# Side-chain swaps in a minibinder for a bacterial transcriptional regulator

The target is a transcriptional regulator from Eubacteriales, or possibly one domain of it. Its site is mostly helical, a hydrophobic surface interspersed with lysines.

Target sequence: MAECKCISEQPRIFKKDVDLLGSDKLNKMSSVANALSDPIRLQILYLLKQHEDICTCEFQELLDLSQSKVSYHLKILLDAGLINREVIANWRHYSLIDKNILEKIEKLMS

The binder has 68 residues and three helices.

Starting sequence: GLSEDAKRLIKFVALVFLIAGEGDWKDPKEFEEIAKESKLFFKLKSDKYDVSEEEFKKEFKKSLEELA

Here is the predicted structure of the unmutated complex.
Amino acid sequence: MAECKCISEQPRIFKKDVDLLGSDKLNKMSSVANALSDPIRLQILYLLKQHEDICTCEFQELLDLSQSKVSYHLKILLDAGLINREVIANWRHYSLIDKNILEKIEKLMS
Amino acid sequence: GLSEDAKRLIKFVALVFLIAGEGDWKDPKEFEEIAKESKLFFKLKSDKYDVSEEEFKKEFKKSLEELA
């Protein structure tokens, strides 16, 4: 369909001509940094500091967010290794992995 | 010297490393590689700070000690 005109007319750079960053360590660090860079996700972490064990429906009510928005943010935090999920009696419960995470974040501000 | 904003970003990188990074930052042999990779991550987050490798390593290690 549409073609990039610089590539079709005179392509200059190919994959063989570049190095790509592919470190798993950088990918994991990027995931954590992204997870911490959203005010809704910081609020989720703050709620989990106050109450060790919160389920999805409680987040929906506390944050005035749809199930899909809550699930989106929880998945980002879960994939970044910042929260845990357990299924207890068919309910998904979330908790902090590092209970001191908010204190560490506050040290960034001082 | 380092600006306060640069120090905050380096401290953030140290926090991210403590959460997600691999290796023993207290081992001097491992620290050299850890610091090199973390400086790369620092530059990917912002390219507006011109920070030498020695300045980065000093502040990064200080931050790790503070946050650990």

All structures and binding outcomes here come from computation, not measurement. Each variant is made from the best design so far and compared with it. Swaps are always in the binder, and target residues are identified as such.

## Threonine in place of Val13

Problem: Does this swap disrupt the binder's association with the target?

Solution: No, predicted association is about the same. In helix 1, valine and the similarly sized threonine both only graze target Met29, which may be why the added hydroxyl matters little. The starting design stays.

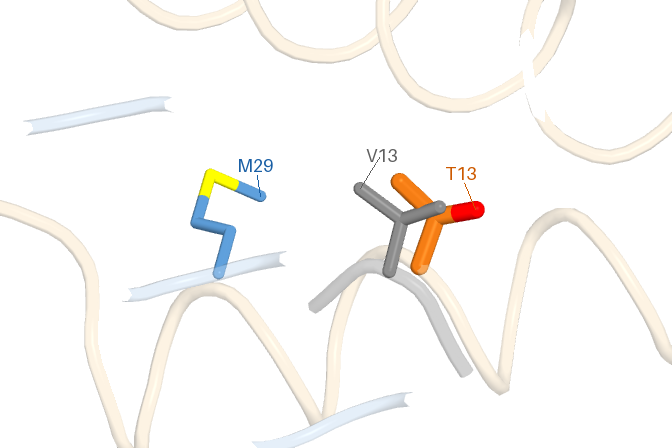
Threonine in place of Val13 near target Met29, with the old side chain gray, the new one orange and the target blue. In every panel, a dashed line is a polar contact in that particular model; some don't hold up in repeat predictions, and the text doesn't count them.

## Lysine in place of Ala20, leucine in place of Phe41

Problem: Is this variant a weaker or stronger partner for the target?

Solution: Much weaker, the prediction suggests, so it is dropped. Ala20 in helix 1 nestles against target Lys28, Met29 and Val32, while Phe41 in helix 2 covers target Leu26, Met29 and Ser30. The variant cannot be placed reliably. Lysine may crowd a tight spot, or leucine may cover too little surface.

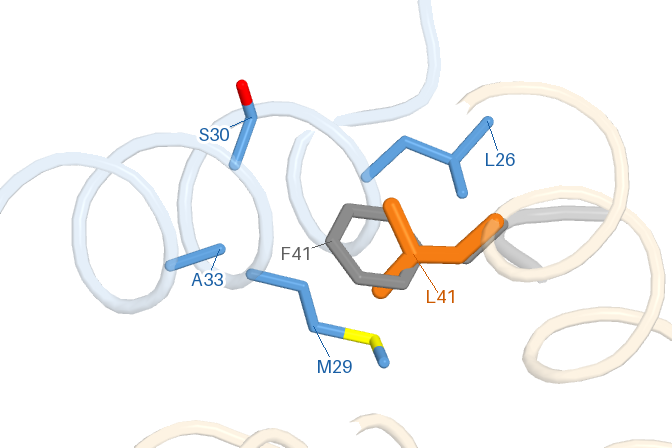
Leucine in place of Phe41, overlaid on the earlier pose, with target Leu26, Met29, Ser30 and Ala33.

## Lysine in place of Glu22, glutamine in place of Glu66

Problem: Tell me whether this variant gains or loses affinity for the target.

Solution: It loses predicted affinity and is set aside. Loop residue Glu22 brushes target Lys25, and Glu66 in helix 3 makes a backbone hydrogen bond to target Lys107. The new contacts are uncertain, but making the binder more positive near these lysines may be unfavorable.

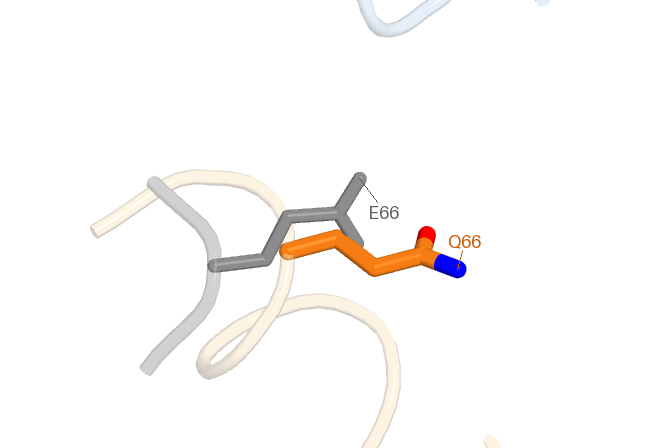
Glutamine in place of Glu66, with no target residue near enough to draw.

## Methionine in place of Phe12, isoleucine in place of Val16, tyrosine in place of Phe41, aspartate in place of Glu66

Problem: Are these swaps likely to make the binder stickier toward the target?

Solution: No, it is predicted to be far less sticky, and none is kept. In helix 1, Phe12 meets target Ala33 and Leu108, and Val16 meets target Met29, Val32 and Ala33. Reshaping both along with Phe41 may spoil a close hydrophobic fit, though no dependable pose shows this.

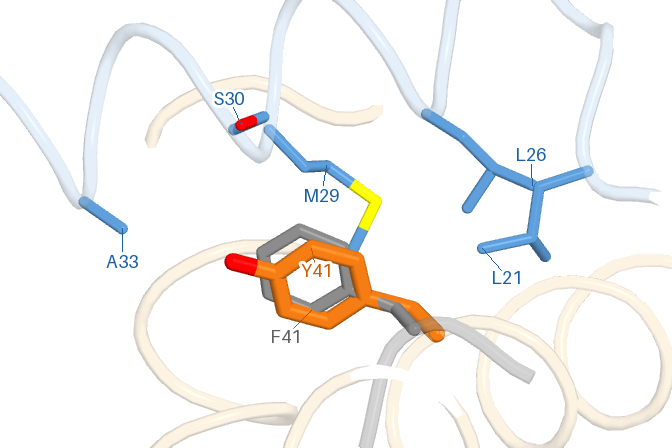
Tyrosine in place of Phe41, with target Leu26, Met29, Ser30 and Ala33.

## Aspartate in place of Phe41, glutamate in place of Leu44

Problem: Suppose I introduce both acids. What happens to binding?

Solution: Predicted binding decreases sharply, so both are discarded. In helix 2, Phe41 lies against target Leu26 and Met29, while Leu44 just reaches target Leu21. The variant's position is unresolved, but burying charges against these nonpolar side chains would probably be costly.

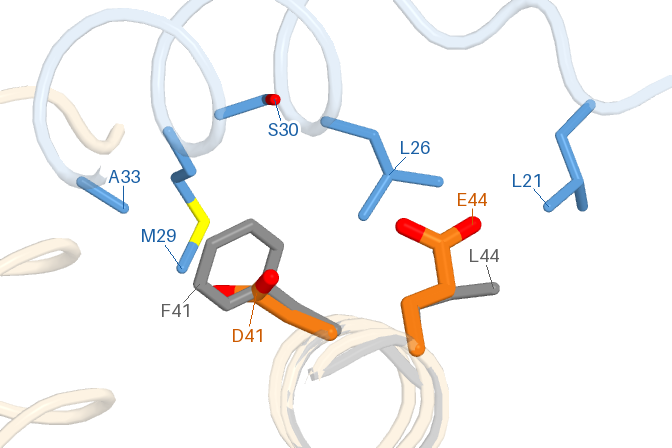
Aspartate in place of Phe41 and glutamate in place of Leu44, overlaid on the earlier pose, with target Leu21, Leu26 and Met29.

## Lysine in place of Ala20, tyrosine in place of Leu67

Problem: Does this pair disrupt association with the target?

Solution: Yes, modelled association is severely disrupted, and the pair is dropped. Leu67 in helix 3 rests against target Lys104 and Lys107; where tyrosine would sit is unclear. Lys20 again accompanies a large loss, suggesting little room beside target Met29, although it is never tested alone.

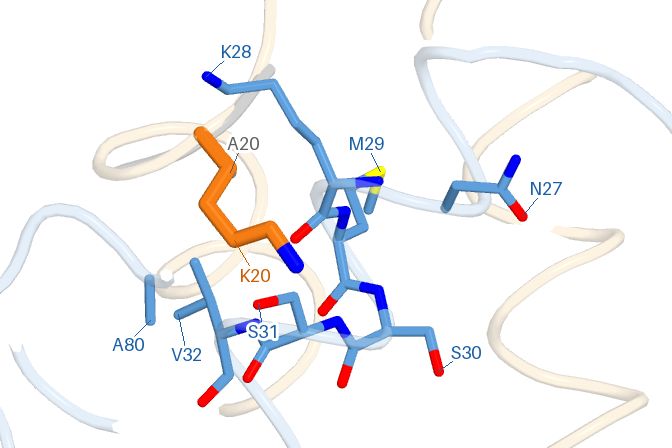
Lysine in place of Ala20, overlaid on the earlier pose, with target Lys28, Met29 and Val32.

## Phenylalanine in place of Leu15, methionine in place of Ala20, leucine in place of Ser38, lysine in place of Phe41

Problem: Is this variant a weaker or stronger partner?

Solution: Far weaker by prediction, so the starting design stands. Leu15 in helix 1 contacts target Lys104 and Leu108, and Ser38 in helix 2 skims target Met29. No trustworthy arrangement emerges. Added bulk and a charge replacing the Phe41 ring are both plausible causes.

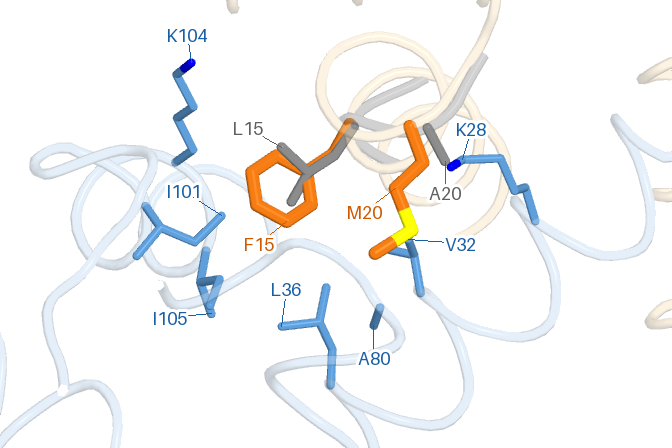
Methionine in place of Ala20 and phenylalanine in place of Leu15, overlaid on the earlier pose, with target Lys28, Val32, Lys104 and Ile105.

## Glutamate in place of Ile19

Problem: Tell me whether the Glu19 variant gains or loses affinity.

Solution: It gains a great deal of predicted affinity and becomes the best design so far. Ile19 in helix 1 touches target Val32, Leu82 and Ile101. Glutamate gives up the valine contact, keeps the others and forms a salt bridge with target Lys104. That pairing apparently outweighs the like charge of target Asp98, which it now also touches. Elsewhere, binder Glu22 settles against target Lys28 and binder Glu37 gains a hydrogen bond to target Ser23, which may also help.

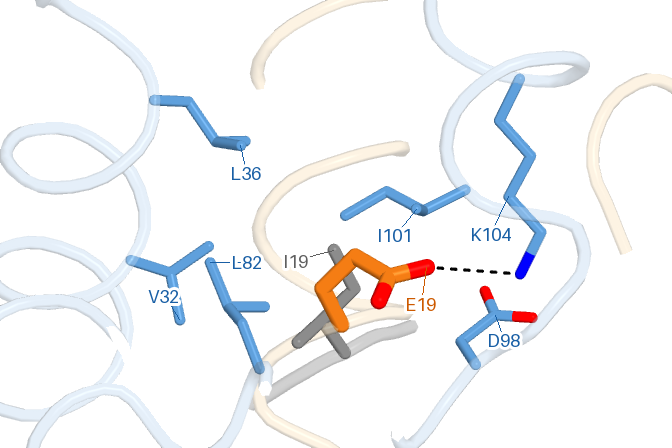
Glutamate in place of Ile19, with target Val32, Leu82, Asp98, Ile101 and Lys104.

## Threonine in place of Leu15, isoleucine in place of Val16, arginine in place of Ala20, leucine in place of Phe41

Problem: Is this combination likely to make the binder stickier?

Solution: No, it is expected to be much less sticky and is discarded. Leu15 lies against target Lys104, Ile105 and Leu108, while Val16, Ala20 and Phe41 surround target Met29. The swaps may disturb both patches, but without a credible pose the contacts cannot explain the loss.

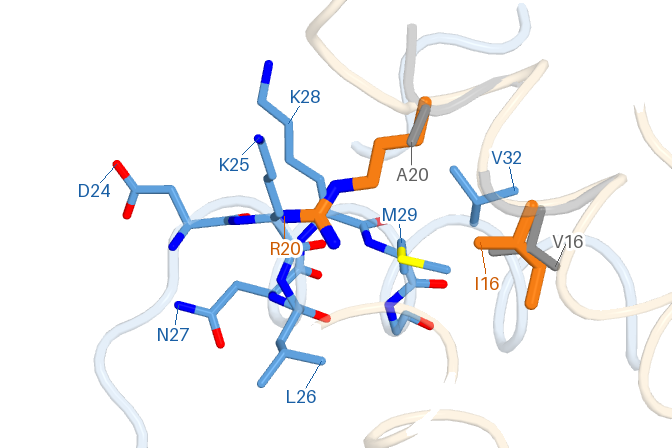
Arginine in place of Ala20 and isoleucine in place of Val16, overlaid on the earlier pose, with target Lys28, Met29 and Val32.

## Alanine in place of Arg8, isoleucine in place of Leu40, proline in place of Phe41, aspartate in place of Glu66

Problem: If I introduce these swaps, what happens to binding?

Solution: Computed binding falls steeply, and none carries forward. Arg8 in helix 1 grazes target Leu108, while Leu40 and Phe41 both contact target Leu26. The new interface is undetermined. Proline is a reasonable suspect, since it removes the aromatic ring and may distort helix 2.

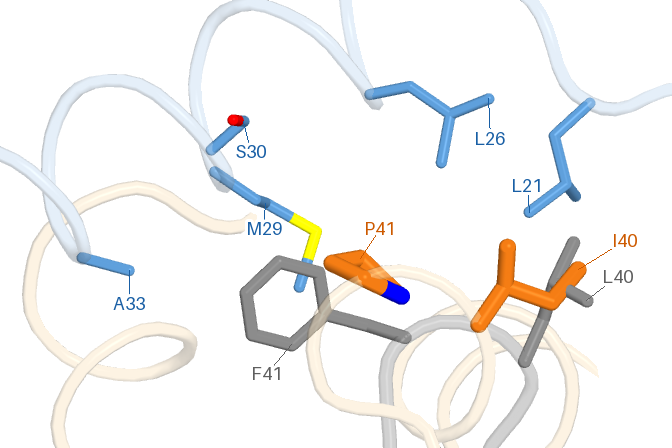
Proline in place of Phe41 and isoleucine in place of Leu40, with target Leu26, Met29 and Ala33.

## Tryptophan in place of Phe17, glycine in place of Glu22

Problem: Do these swaps disrupt association with the target?

Solution: No, predicted association is promoted, making this the best design so far. Phe17 in helix 1 hardly reaches target Met29, whereas the larger tryptophan lies against both target Lys25 and Met29. In the loop, Glu22's salt bridge to target Lys28 disappears, but the backbones of Gly22 and Ala20 now hydrogen-bond to target Lys25. Broader packing and a more flexible loop may both contribute.

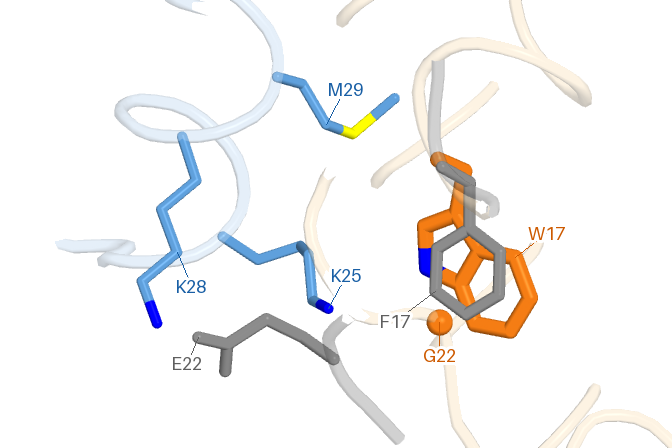
Glycine in place of Glu22 and tryptophan in place of Phe17, with target Lys25, Lys28 and Met29.

## Arginine in place of Lys11, arginine in place of Lys26, valine in place of Glu66, valine in place of Leu67

Problem: Does this variant make a weaker or stronger partner?

Solution: Stronger, according to the prediction, and all four swaps carry forward. Val66 trades a backbone hydrogen bond to target Lys107 for packing against target Lys107 and Leu108. Val67 keeps leucine's contacts and adds target Leu108, which binder Phe12 and Leu15 release. Arg11 still touches target Leu108 but loses lysine's hydrogen bond to the backbone of target Lys107. Binder loop position 26 makes no lasting contact either way. Hydrophobic coverage by helix 3 may explain the gain, though no swap is isolated.

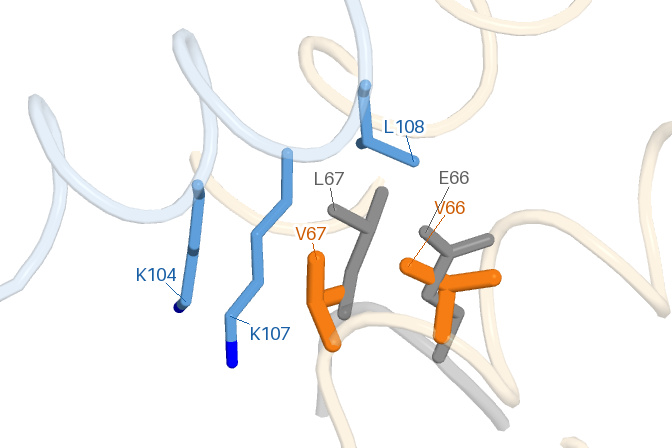
Valine in place of Leu67 and of Glu66, with target Lys104, Lys107 and Leu108.

## Methionine in place of Glu19

Problem: Tell me whether the Met19 variant gains or loses affinity.

Solution: It loses computed affinity, so Glu19 stays. Methionine touches target Val32, Leu82 and Ile101, as isoleucine does, and binder Leu15 regains target Leu108, but the salt bridge to target Lys104 is gone. Both hydrophobic residues trail glutamate, suggesting that the charge pair is worth more than their packing.

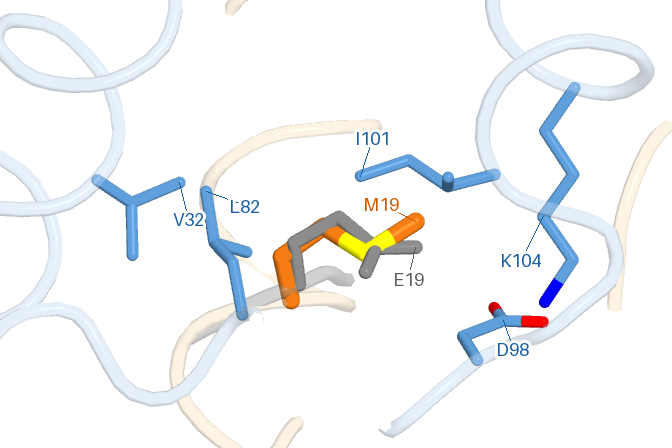
Methionine in place of Glu19, with target Val32, Leu82, Ile101 and Lys104.

## Phenylalanine in place of Glu37

Problem: Is this swap likely to make the binder stickier?

Solution: No, it is predicted to be less sticky and is not kept. Glu37 in helix 2 hydrogen-bonds to target Ser23 and leans on target Lys25 and Leu26. Phenylalanine keeps that packing and adds target Met29, but cannot make the hydrogen bond. Binder Trp17 and Ala20 also lose hold of target Lys25, so glutamate may help position that lysine.

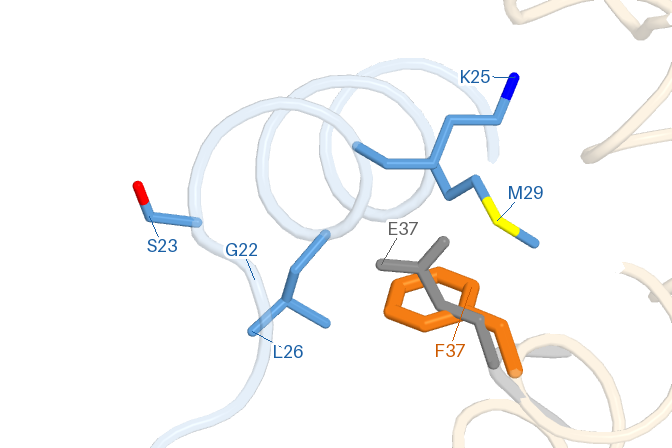
Phenylalanine in place of Glu37, with target Ser23, Lys25, Leu26 and Met29.

## Lysine in place of Arg11, methionine in place of Val16

Problem: Say I introduce this pair. What happens to binding?

Solution: Modelled binding decreases greatly, and the pair is dropped. Arg11 contacts target Leu108, and Val16 fits among target Met29, Val32 and Ala33; their replacements cannot be located with confidence. Since earlier designs accommodate Lys11, the longer methionine is the likelier cause.

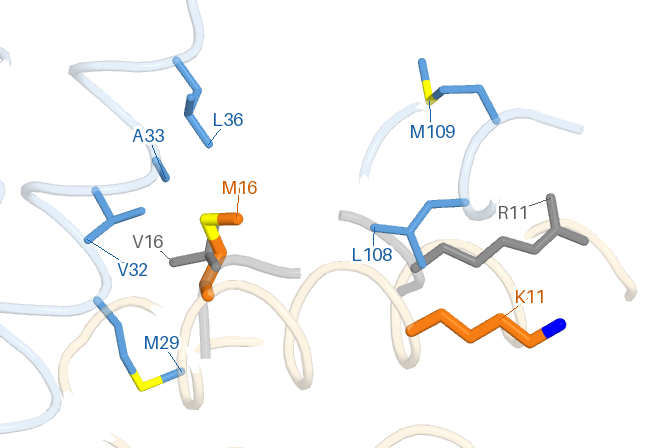
Methionine in place of Val16 and lysine in place of Arg11, with target Met29, Val32, Ala33 and Leu108.

## Leucine in place of Glu37

Problem: Does leucine here disrupt association with the target?

Solution: Yes, predicted association is badly disrupted, so Glu37 remains. Leucine touches target Leu26 and Met29 but abandons target Ser23 and Lys25. Binder Trp17 and Ala20 again lose target Lys25, and binder Phe41 loses target Leu26. Binder Glu30 forms a salt bridge with target Lys25 and binder Glu33 hydrogen-bonds to target Ser23, apparently without making up the loss.

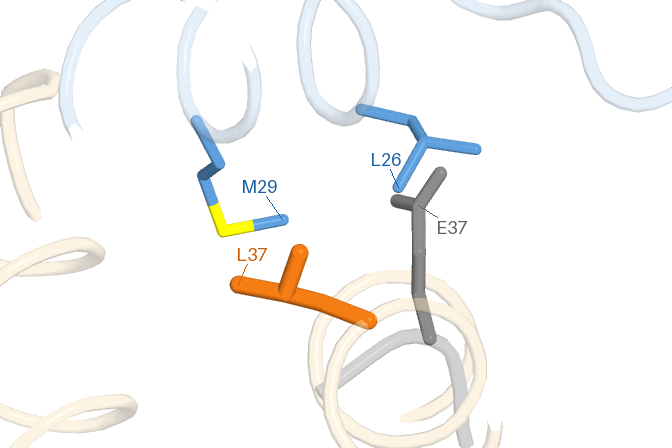
Leucine in place of Glu37, with the old binder overlaid on the new pose, beside target Leu26 and Met29.

## The best design and what this target wants

The overall best design carries Arg11, Trp17, Glu19, Gly22, Arg26, Val66 and Val67, and is predicted to bind far better than the start, with a confidently modelled interface.

Final sequence: GLSEDAKRLIRFVALVWLEAGGGDWRDPKEFEEIAKESKLFFKLKSDKYDVSEEEFKKEFKKSLEVVA

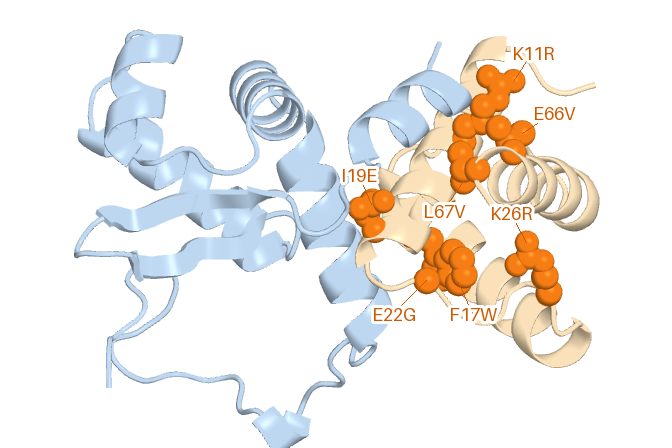
The whole final complex, with the target pale blue, the binder pale orange and side chains that differ from the start as orange spheres.

The predictions favor a hydrophobic center, with binder Phe12, Val16, Trp17, a small Ala20 and an aromatic Phe41 around target Met29 and Ala33. Binder Leu15, Val66 and Val67 add nonpolar contact along the target helix bearing Ile105 and Leu108.

They also favor specific polar partners: glutamate at binder position 19 for target Lys104, glutamate at 37 for target Ser23, and an accessible backbone around Gly22 for target Lys25. The glutamates have the clearest support, because single swaps test them.

The predictions argue against hydrophobic replacements for either glutamate. More tentatively, since those swaps come in groups, they discourage enlarging Val16 or Ala20 and replacing Phe41.